Fitting a nanobody to the mixed surface of a DUF3795 protein

A site that mixes exposed hydrocarbon with charge makes competing demands: a binder must cover the nonpolar groups without stripping water from charges it cannot pair. The target here, a DUF3795 domain-containing protein, presents such a site, with aromatic and aliphatic residues set among glutamates and lysines on its helices and loops.

The target sequence is: MSEKISFCGLICSECPAFIAKRTNNDEFRKKAVKEWSSEEFPLKIEDINCDGCIDGEELFKGCMMCEVRKCGLEKEVINCAYCGEYPCDTLENVWNMLGIAEARKVLDNIRKAQH

The starting nanobody is: QVQLVESGGALVQPGGSLRLSCAASGFDEIFDVLRWYRQAPGKEREWVATIYGISGRTAYEDSVKGRFTISRDDARNTVYLQMNSLKPEDTAVYYCAKSVLKYFGRKNYESWGQGTQVTVSS

Structure prediction before any mutation:
Amino acid sequence: MSEKISFCGLICSECPAFIAKRTNNDEFRKKAVKEWSSEEFPLKIEDINCDGCIDGEELFKGCMMCEVRKCGLEKEVINCAYCGEYPCDTLENVWNMLGIAEARKVLDNIRKAQH
Amino acid sequence: QVQLVESGGALVQPGGSLRLSCAASGFDEIFDVLRWYRQAPGKEREWVATIYGISGRTAYEDSVKGRFTISRDDARNTVYLQMNSLKPEDTAVYYCAKSVLKYFGRKNYESWGQGTQVTVSS
């Protein structure tokens, strides 16, 4: 199975919500609730599930508001590496917010493969 | 907050090798993504390498790929950066960083060490 990635280049197999669902691991879910939950965005263990943000059946609650995902779905791109505006400010903001420096490299490699 | 202490920086000749170490008070095998960054004088800090938790997947900046290897030993709470075929342009202060994938909150959610100086000159 090819590696599943998000619109922004996050590799889904490295995301705790994706891993927790795939392994049905409540310890990972508890850690995710502890790490991600806040008064402004409360989470429960049952919220920690994800099948991927592009074409997954179940989406992690925190990704429902992601501006990169919204844009990617509207533009109907495979991921941001296929967007004519790559890289854009919206994408750079998400990279910085998530702290995923290597996600740019993931998408850069995909763009290079298109040439 | 996890404390990170880098070590192993030294003065080396071009073509030489060094292994940097980063000791931590603890790593979470799933959530803690470990990275090396470097900062040359007068330049912005740049990403060098990443290693993920369970999978052990690694990623490298193009200029170091094939020469540098990041690894982790969770039992010893240590991250390593093996640097081979060193070049003068690798001269920088090297920083170990621990971050957690975070969907909410502040930008730059990373814990940093104090850095270790690597100097490559003839």
């Amino acid at each position: 199975m090819s590696e599943k990635i998000s619109f922004c280049g996050l590799i889904c197999s490295e995301c705790p919500a994706f891993i927790a669902k795939r392994t049905n691991n409540d310890e990972f879910r508890k850690k995710a609730v502890k790490e991600w939950s806040s008064e402004e965005f409360p989470l429960k263990i049952e919220d920690i599930n994800c099948d991927g943000c592009i074409d997954g059946e179940e989406l992690f609650k925190g990704c429902m508001m992601c501006e990169v995902r919204k844009c990617g779905l509207e533009k109907e791109v495979i991921n941001c590496a296929y967007c004519g505006e790559y890289p854009c400010d919206t994408l750079e903001n998400v990279w910085n917010m998530l702290g995923i420096a290597e996600a740019r490299k993931v998408l850069d490699n995909i763009r290079k493969a298109q040439h | 907050q996890v404390q990170l202490v880098e070590s192993g920086g030294a003065l080396v000749q071009p073509g030489g090798s060094l292994r940097l170490s980063c000791a931590a008070s603890g790593f979470d095998e799933i959530f803690d993504v470990l990275r090396w960054y470097r900062q040359a004088p007068g330049k912005e800090r740049e990403w060098v390498a990443t290693i993920y938790g369970i999978s052990g997947r690694t990623a490298y900046e193009d200029s170091v790929k094939g020469r540098f290897t990041i690894s982790r030993d969770d039992a010893r709470n240590t991250v390593y950066l093996q640097m081979n075929s060193l070049k003068p342009e690798d001269t920088a202060v090297y920083y170990c960083a621990k971050s957690v994938l975070k969907y909410f909150g502040r930008k730059n959610y990373e814990s940093w060490g104090q850095g270790t100086q690597v100097t490559v000159s003839s």

None of these binders has been made or assayed, and all structures and binding effects are predictions. Numbering runs sequentially along each chain rather than following an antibody scheme. Each trial applies one or more swaps to the incumbent, the best design so far, and only an improvement is carried forward.

The first trial, F31M+S55R, leaves the binder predicted to hold the target about as before. In CDR1, methionine keeps the phenylalanine's contacts with target P16, K31, A32 and W36 and adds E35. In CDR2, arginine rests against target S13, giving up serine's hydrogen bond to E14. The swaps may each be neutral or may cancel, and neither is kept.

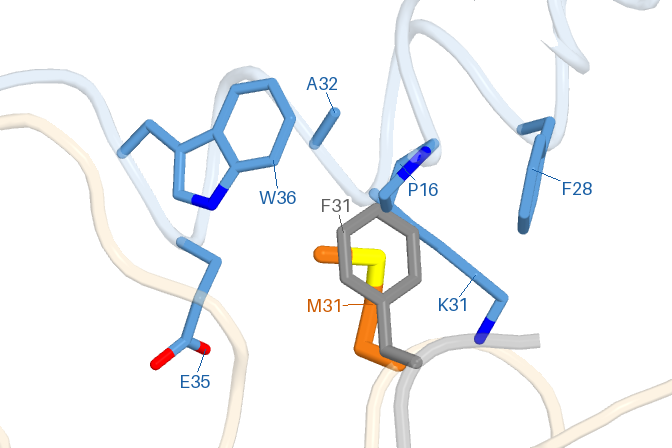
F31M beside target P16, K31, E35 and W36, with the old side chain gray, the new one orange and target residues blue. Here and below, any dashes link polar atoms that lie close in one sampled model; the description keeps to bonds found in a majority of the models.

Predicted affinity after Y103F stands roughly level with the incumbent's. Without its hydroxyl, this CDR3 ring still meets target W36, F60 and C63, and trades L98 for G62. Its binder neighbour F104 moves from target F41 to M65 and C66. The hydroxyl appears to contribute little overall.

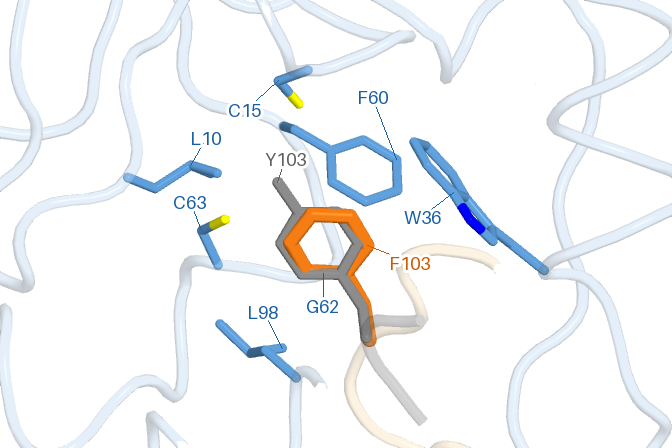
Y103F among target W36, F60, G62, C63 and L98.

The computed effect of T50V on binding is about neutral. Valine has nearly the shape of this CDR2 threonine and stays against target E102, but cannot hydrogen-bond to it. That bond may do little more than repay the cost of displacing water.

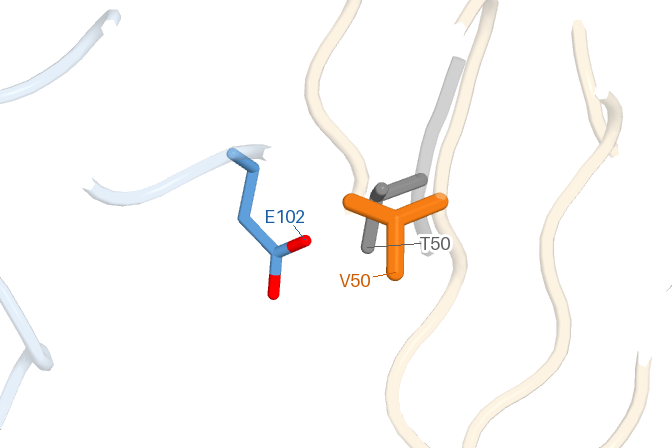
T50V beside target E102.

With F104L in place, the binder is expected to bind much as before. The CDR3 phenylalanine lies against target F41 and G62, whereas leucine settles on C63, C66 and L98. Binder Y103 picks up target F41 but leaves C63, and both it and binder L101 lose target L98. The loop seems to redistribute its packing without net gain.

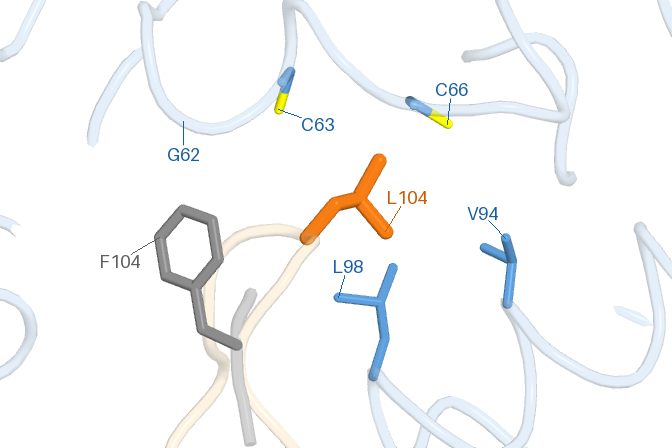
F104L near target G62, C63, C66 and L98, with the old binder superposed on the new pose.

Modelled affinity after R57E falls below the incumbent's. This CDR2 arginine forms salt bridges with target E3 and E14 and leans on I11. The glutamate variant cannot be placed reliably, so its contacts are unknown, but bringing a carboxylate toward acidic partners would plausibly turn attraction into repulsion.

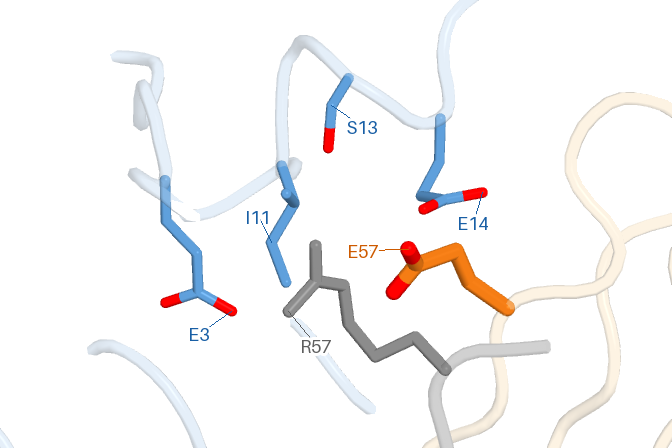
R57E with target E3, I11, S13 and E14.

The predicted effect of Y103V on binding is positive, and this variant becomes the incumbent. Valine retains target W36 and F60 while exchanging C63 and L98 for L10 and C15. Around it, binder L101 trades target L98 for P16, and binder F104 gains target W36. A compact nonpolar branch may let CDR3 seat better than either aromatic ring allows.

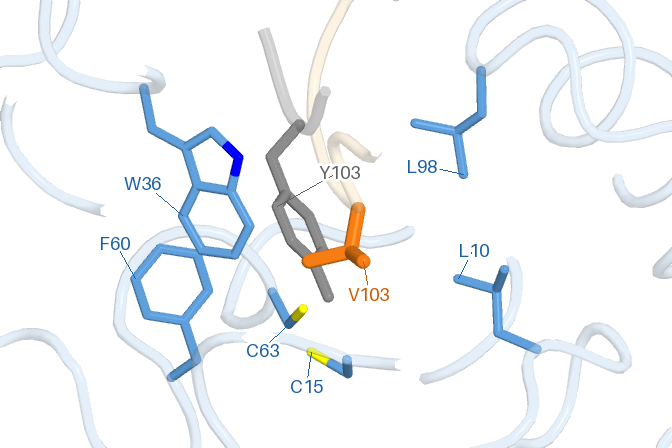
Y103V among target L10, C15, W36, F60, C63 and L98.

Once L101G is introduced, the binder is predicted to hold more loosely. The CDR3 leucine contacts target E14 and P16 while its backbone hydrogen-bonds to W36; glycine merely grazes W36 and L98. Although glycine has the same backbone groups, the bond disappears, suggesting that the side chain helps hold the loop in position.

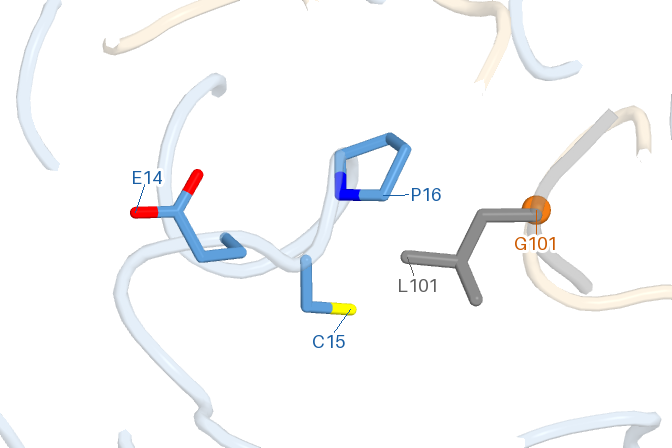
L101G beside target E14, C15 and P16.

Computed affinity after V103D stands below the incumbent's. Aspartate leaves valine's place among target L10, C15, W36 and F60 and only brushes E35, W36 and L98, while binder K102 moves onto target L10 and C15. The loop probably rearranges because burying a charge in this nonpolar patch is costly.

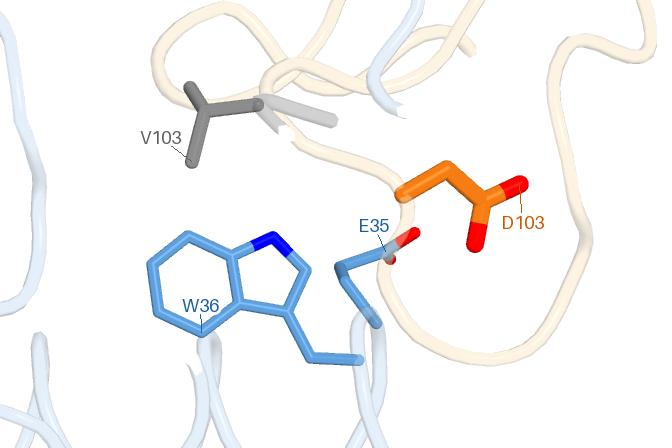
V103D near target E35 and W36, with the old binder superposed on the new pose.

The modelled effect of K102W on binding is strongly negative. This CDR3 lysine lies against target W36, and with tryptophan no dependable arrangement of the complex emerges. A rigid indole may not fit where a slender, flexible chain does, though there are no new contacts to confirm this.

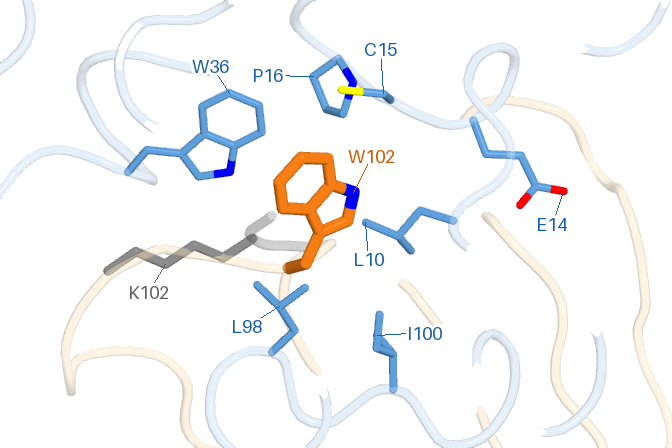
K102W with target L10, C15, P16, W36 and L98.

With I54E, the binder is expected to grip the target less tightly. In the incumbent this CDR2 isoleucine meets target I19, whereas glutamate only skims F28. A new hydrogen bond from binder R57 to target S13 does not compensate. Lost nonpolar contact and an added acid near target E14 are both plausible costs.

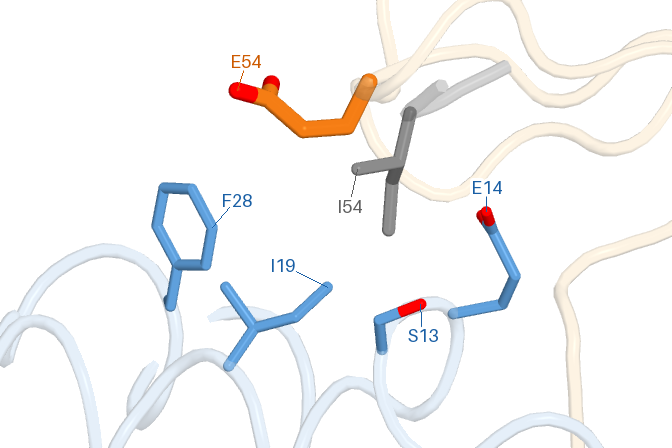
I54E near target S13, E14, I19 and F28.

Predicted affinity after Y52S+F104I is lower than the incumbent's. In CDR2, serine hydrogen-bonds to target E14 but forfeits tyrosine's packing against E14 and E102 and its bond to E102. In CDR3, isoleucine keeps target W36, F41 and F60 but loses G62, and binder V103 slips off target L10. Packing thins at both sites, so neither swap can be blamed alone.

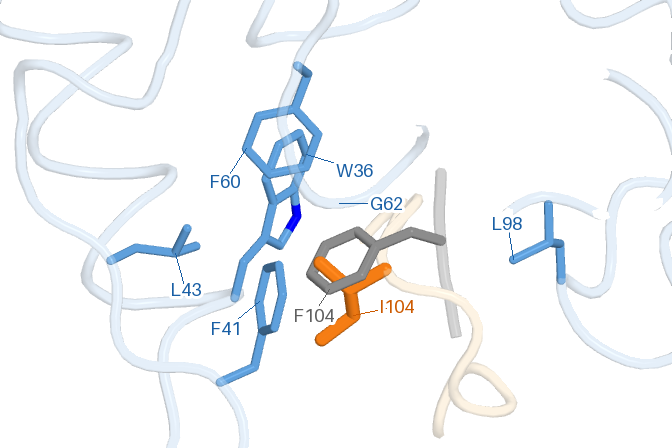
F104I among target W36, F41, F60 and G62.

The computed effect of K102H on binding is negative. Histidine meets target W36 as lysine does, but neighbouring binder V103 loses target C15. Taken with the tryptophan result, this suggests that a ring here disturbs the seating of the loop even when the local contact survives.

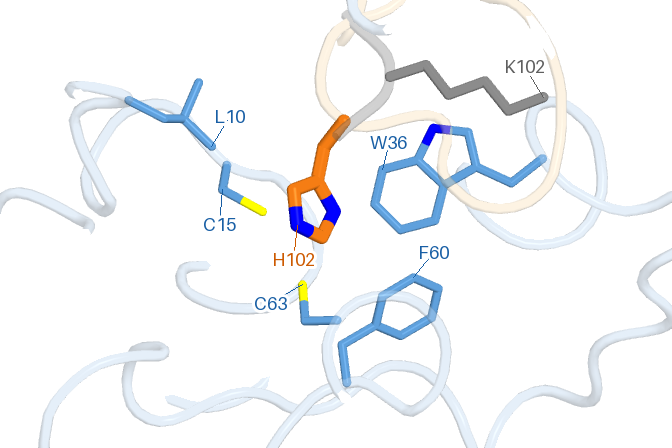
K102H near target L10, C15, W36 and F60.

Once R57Q is made, the binder is predicted to bind more weakly. Glutamine still touches target E14, but the salt bridges to E3 and E14 and the contact with I11 are gone. Since a neutral replacement suffers as well as an acidic one, arginine's positive charge, and perhaps its reach, seems useful in itself.

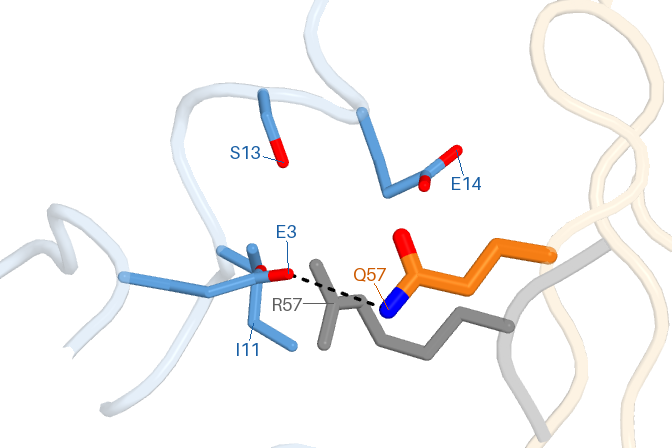
R57Q with target E3, I11, S13 and E14.

Modelled affinity after K107E stays about level with the incumbent's. This CDR3 lysine lies on target L98 and G99 and shares a main-chain hydrogen bond with M97, while glutamate scarcely reaches M97. The contacts do not explain why that loss is tolerated, and lysine remains.

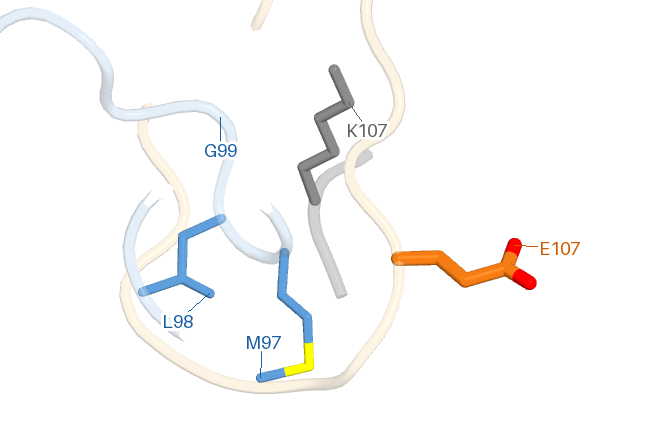
K107E beside target M97, L98 and G99.

The predicted effect of V103Y+K107E on binding is negative. The restored tyrosine reaches target G62 and C63 but gives up L10, binder L101 loses target P16, and binder E107 finds no lasting partner. Because K107E alone is about neutral, tyrosine is the likelier cause, consistent with the earlier gain from replacing it.

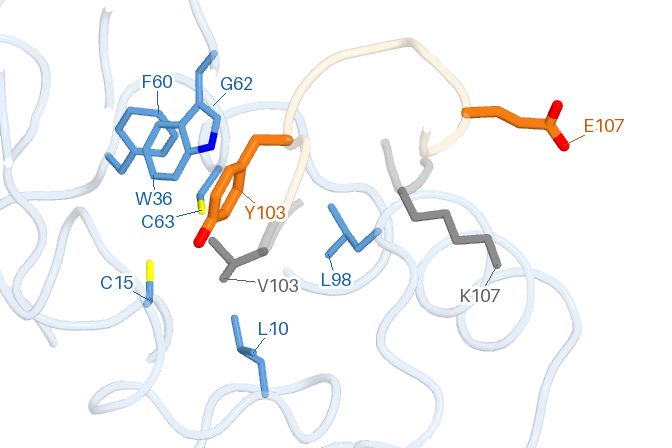
V103Y+K107E with target L10, C15, W36, F60, G62 and C63, the old binder superposed on the new pose.

With V100T, the binder is expected to hold far more loosely. The CDR3 valine rests on target E35, and the threonine variant yields no trustworthy placement. As the two side chains are nearly the same shape, a hydroxyl so close to the backbone may be poorly accommodated, but the contacts do not account for so large a loss.

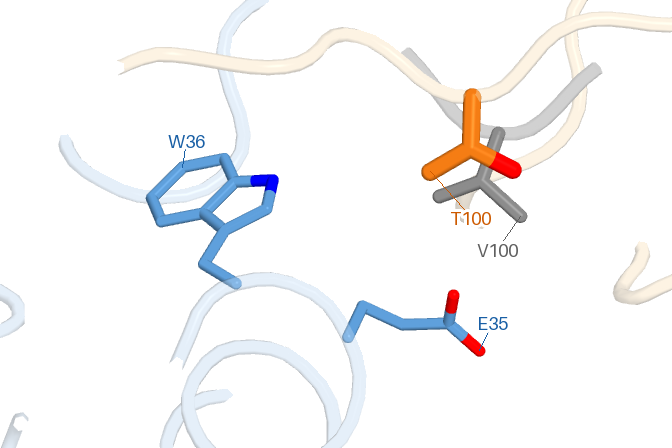
V100T beside target E35 and W36.

Computed affinity after Y52I rises above the incumbent's, and the swap is carried forward alongside Y103V. Isoleucine preserves the packing against target E14 and E102 while dropping tyrosine's hydrogen bond to E102. No new contact explains the gain. Perhaps a compact nonpolar group fits more easily along the glutamates' methylene groups, while retaining bulk that serine lacks.

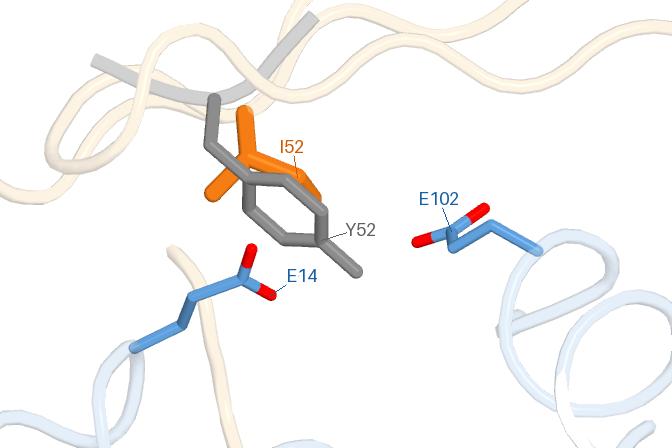
Y52I with target E14 and E102.

The modelled effect of I30L+V100Y on binding is positive, and both swaps enter the incumbent. In CDR1, leucine contacts target F28 just as isoleucine does. Tyrosine extends from valine's partner, target E35, to P16, K31, A32 and W36, and hydrogen-bonds to the A32 backbone. CDR1 also adjusts: binder E29 takes over from binder D28 both the salt bridge to target K31 and an unfavorable closeness to E35, while binder F31 trades target K31 for I19. Tyrosine's broader footprint is an attractive explanation, but neither swap is tested alone.

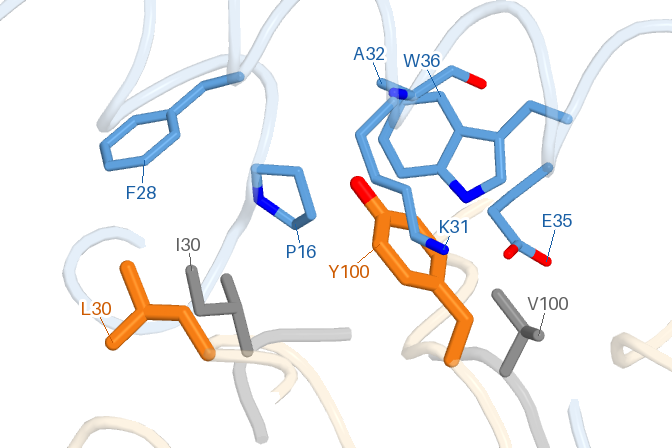
I30L+V100Y among target P16, F28, K31, A32, E35 and W36.

Once K102V+V103Y is introduced, the binder is predicted to bind far more weakly, and the incumbent stands. Both residues are left with glancing contacts around target W36 and L98, replacing lysine's hold on W36 and valine's on L10, C15, W36 and F60. The CDR1 adjustments largely reverse as well. Earlier trials make both swaps suspect, and their shares cannot be separated.

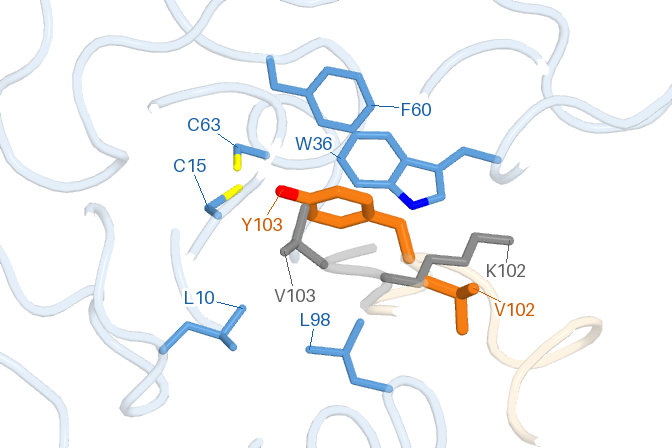
K102V+V103Y near target L10, C15, W36, F60 and L98.

The best design overall therefore carries I30L+Y52I+V100Y+Y103V. Its predicted binding is far better than that of the starting nanobody, although confidence in the modelled interface is moderate.

Its sequence is: QVQLVESGGALVQPGGSLRLSCAASGFDELFDVLRWYRQAPGKEREWVATIIGISGRTAYEDSVKGRFTISRDDARNTVYLQMNSLKPEDTAVYYCAKSYLKVFGRKNYESWGQGTQVTVSS

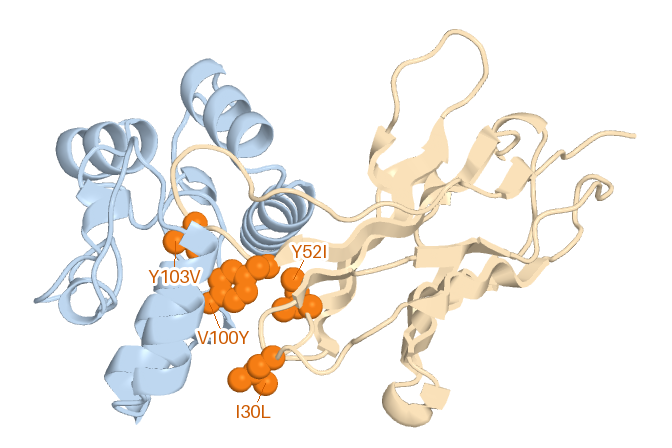
The final complex, with the target pale blue, the binder pale orange and side chains that differ from the start as orange spheres.

Against this target, the predictions favor a CDR3 fitted closely around target W36. Binder position 103 is best served by a small nonpolar branch facing target L10, C15, W36 and F60, supported by leucine at 101, flexible lysine at 102 and a sizeable hydrophobe at 104. Tyrosine at binder 100, adopted together with leucine at 30, spreads the interface along the helix bearing target A32. In CDR2, they favor isoleucine at 52 and 54 and arginine at 57 beside target E14, whereas the hydrogen bonds from binder 50 and 52 to target E102 each appear dispensable. Binder R35, W47 and D62 maintain contacts around target E102 and K105, though their importance is untested. The changes to avoid in the binder, on these predictions, are acids at 54, 57 or 103, loss of the charge at 57, threonine at 100, glycine at 101, rings at 102 and a return to an aromatic side chain at 103.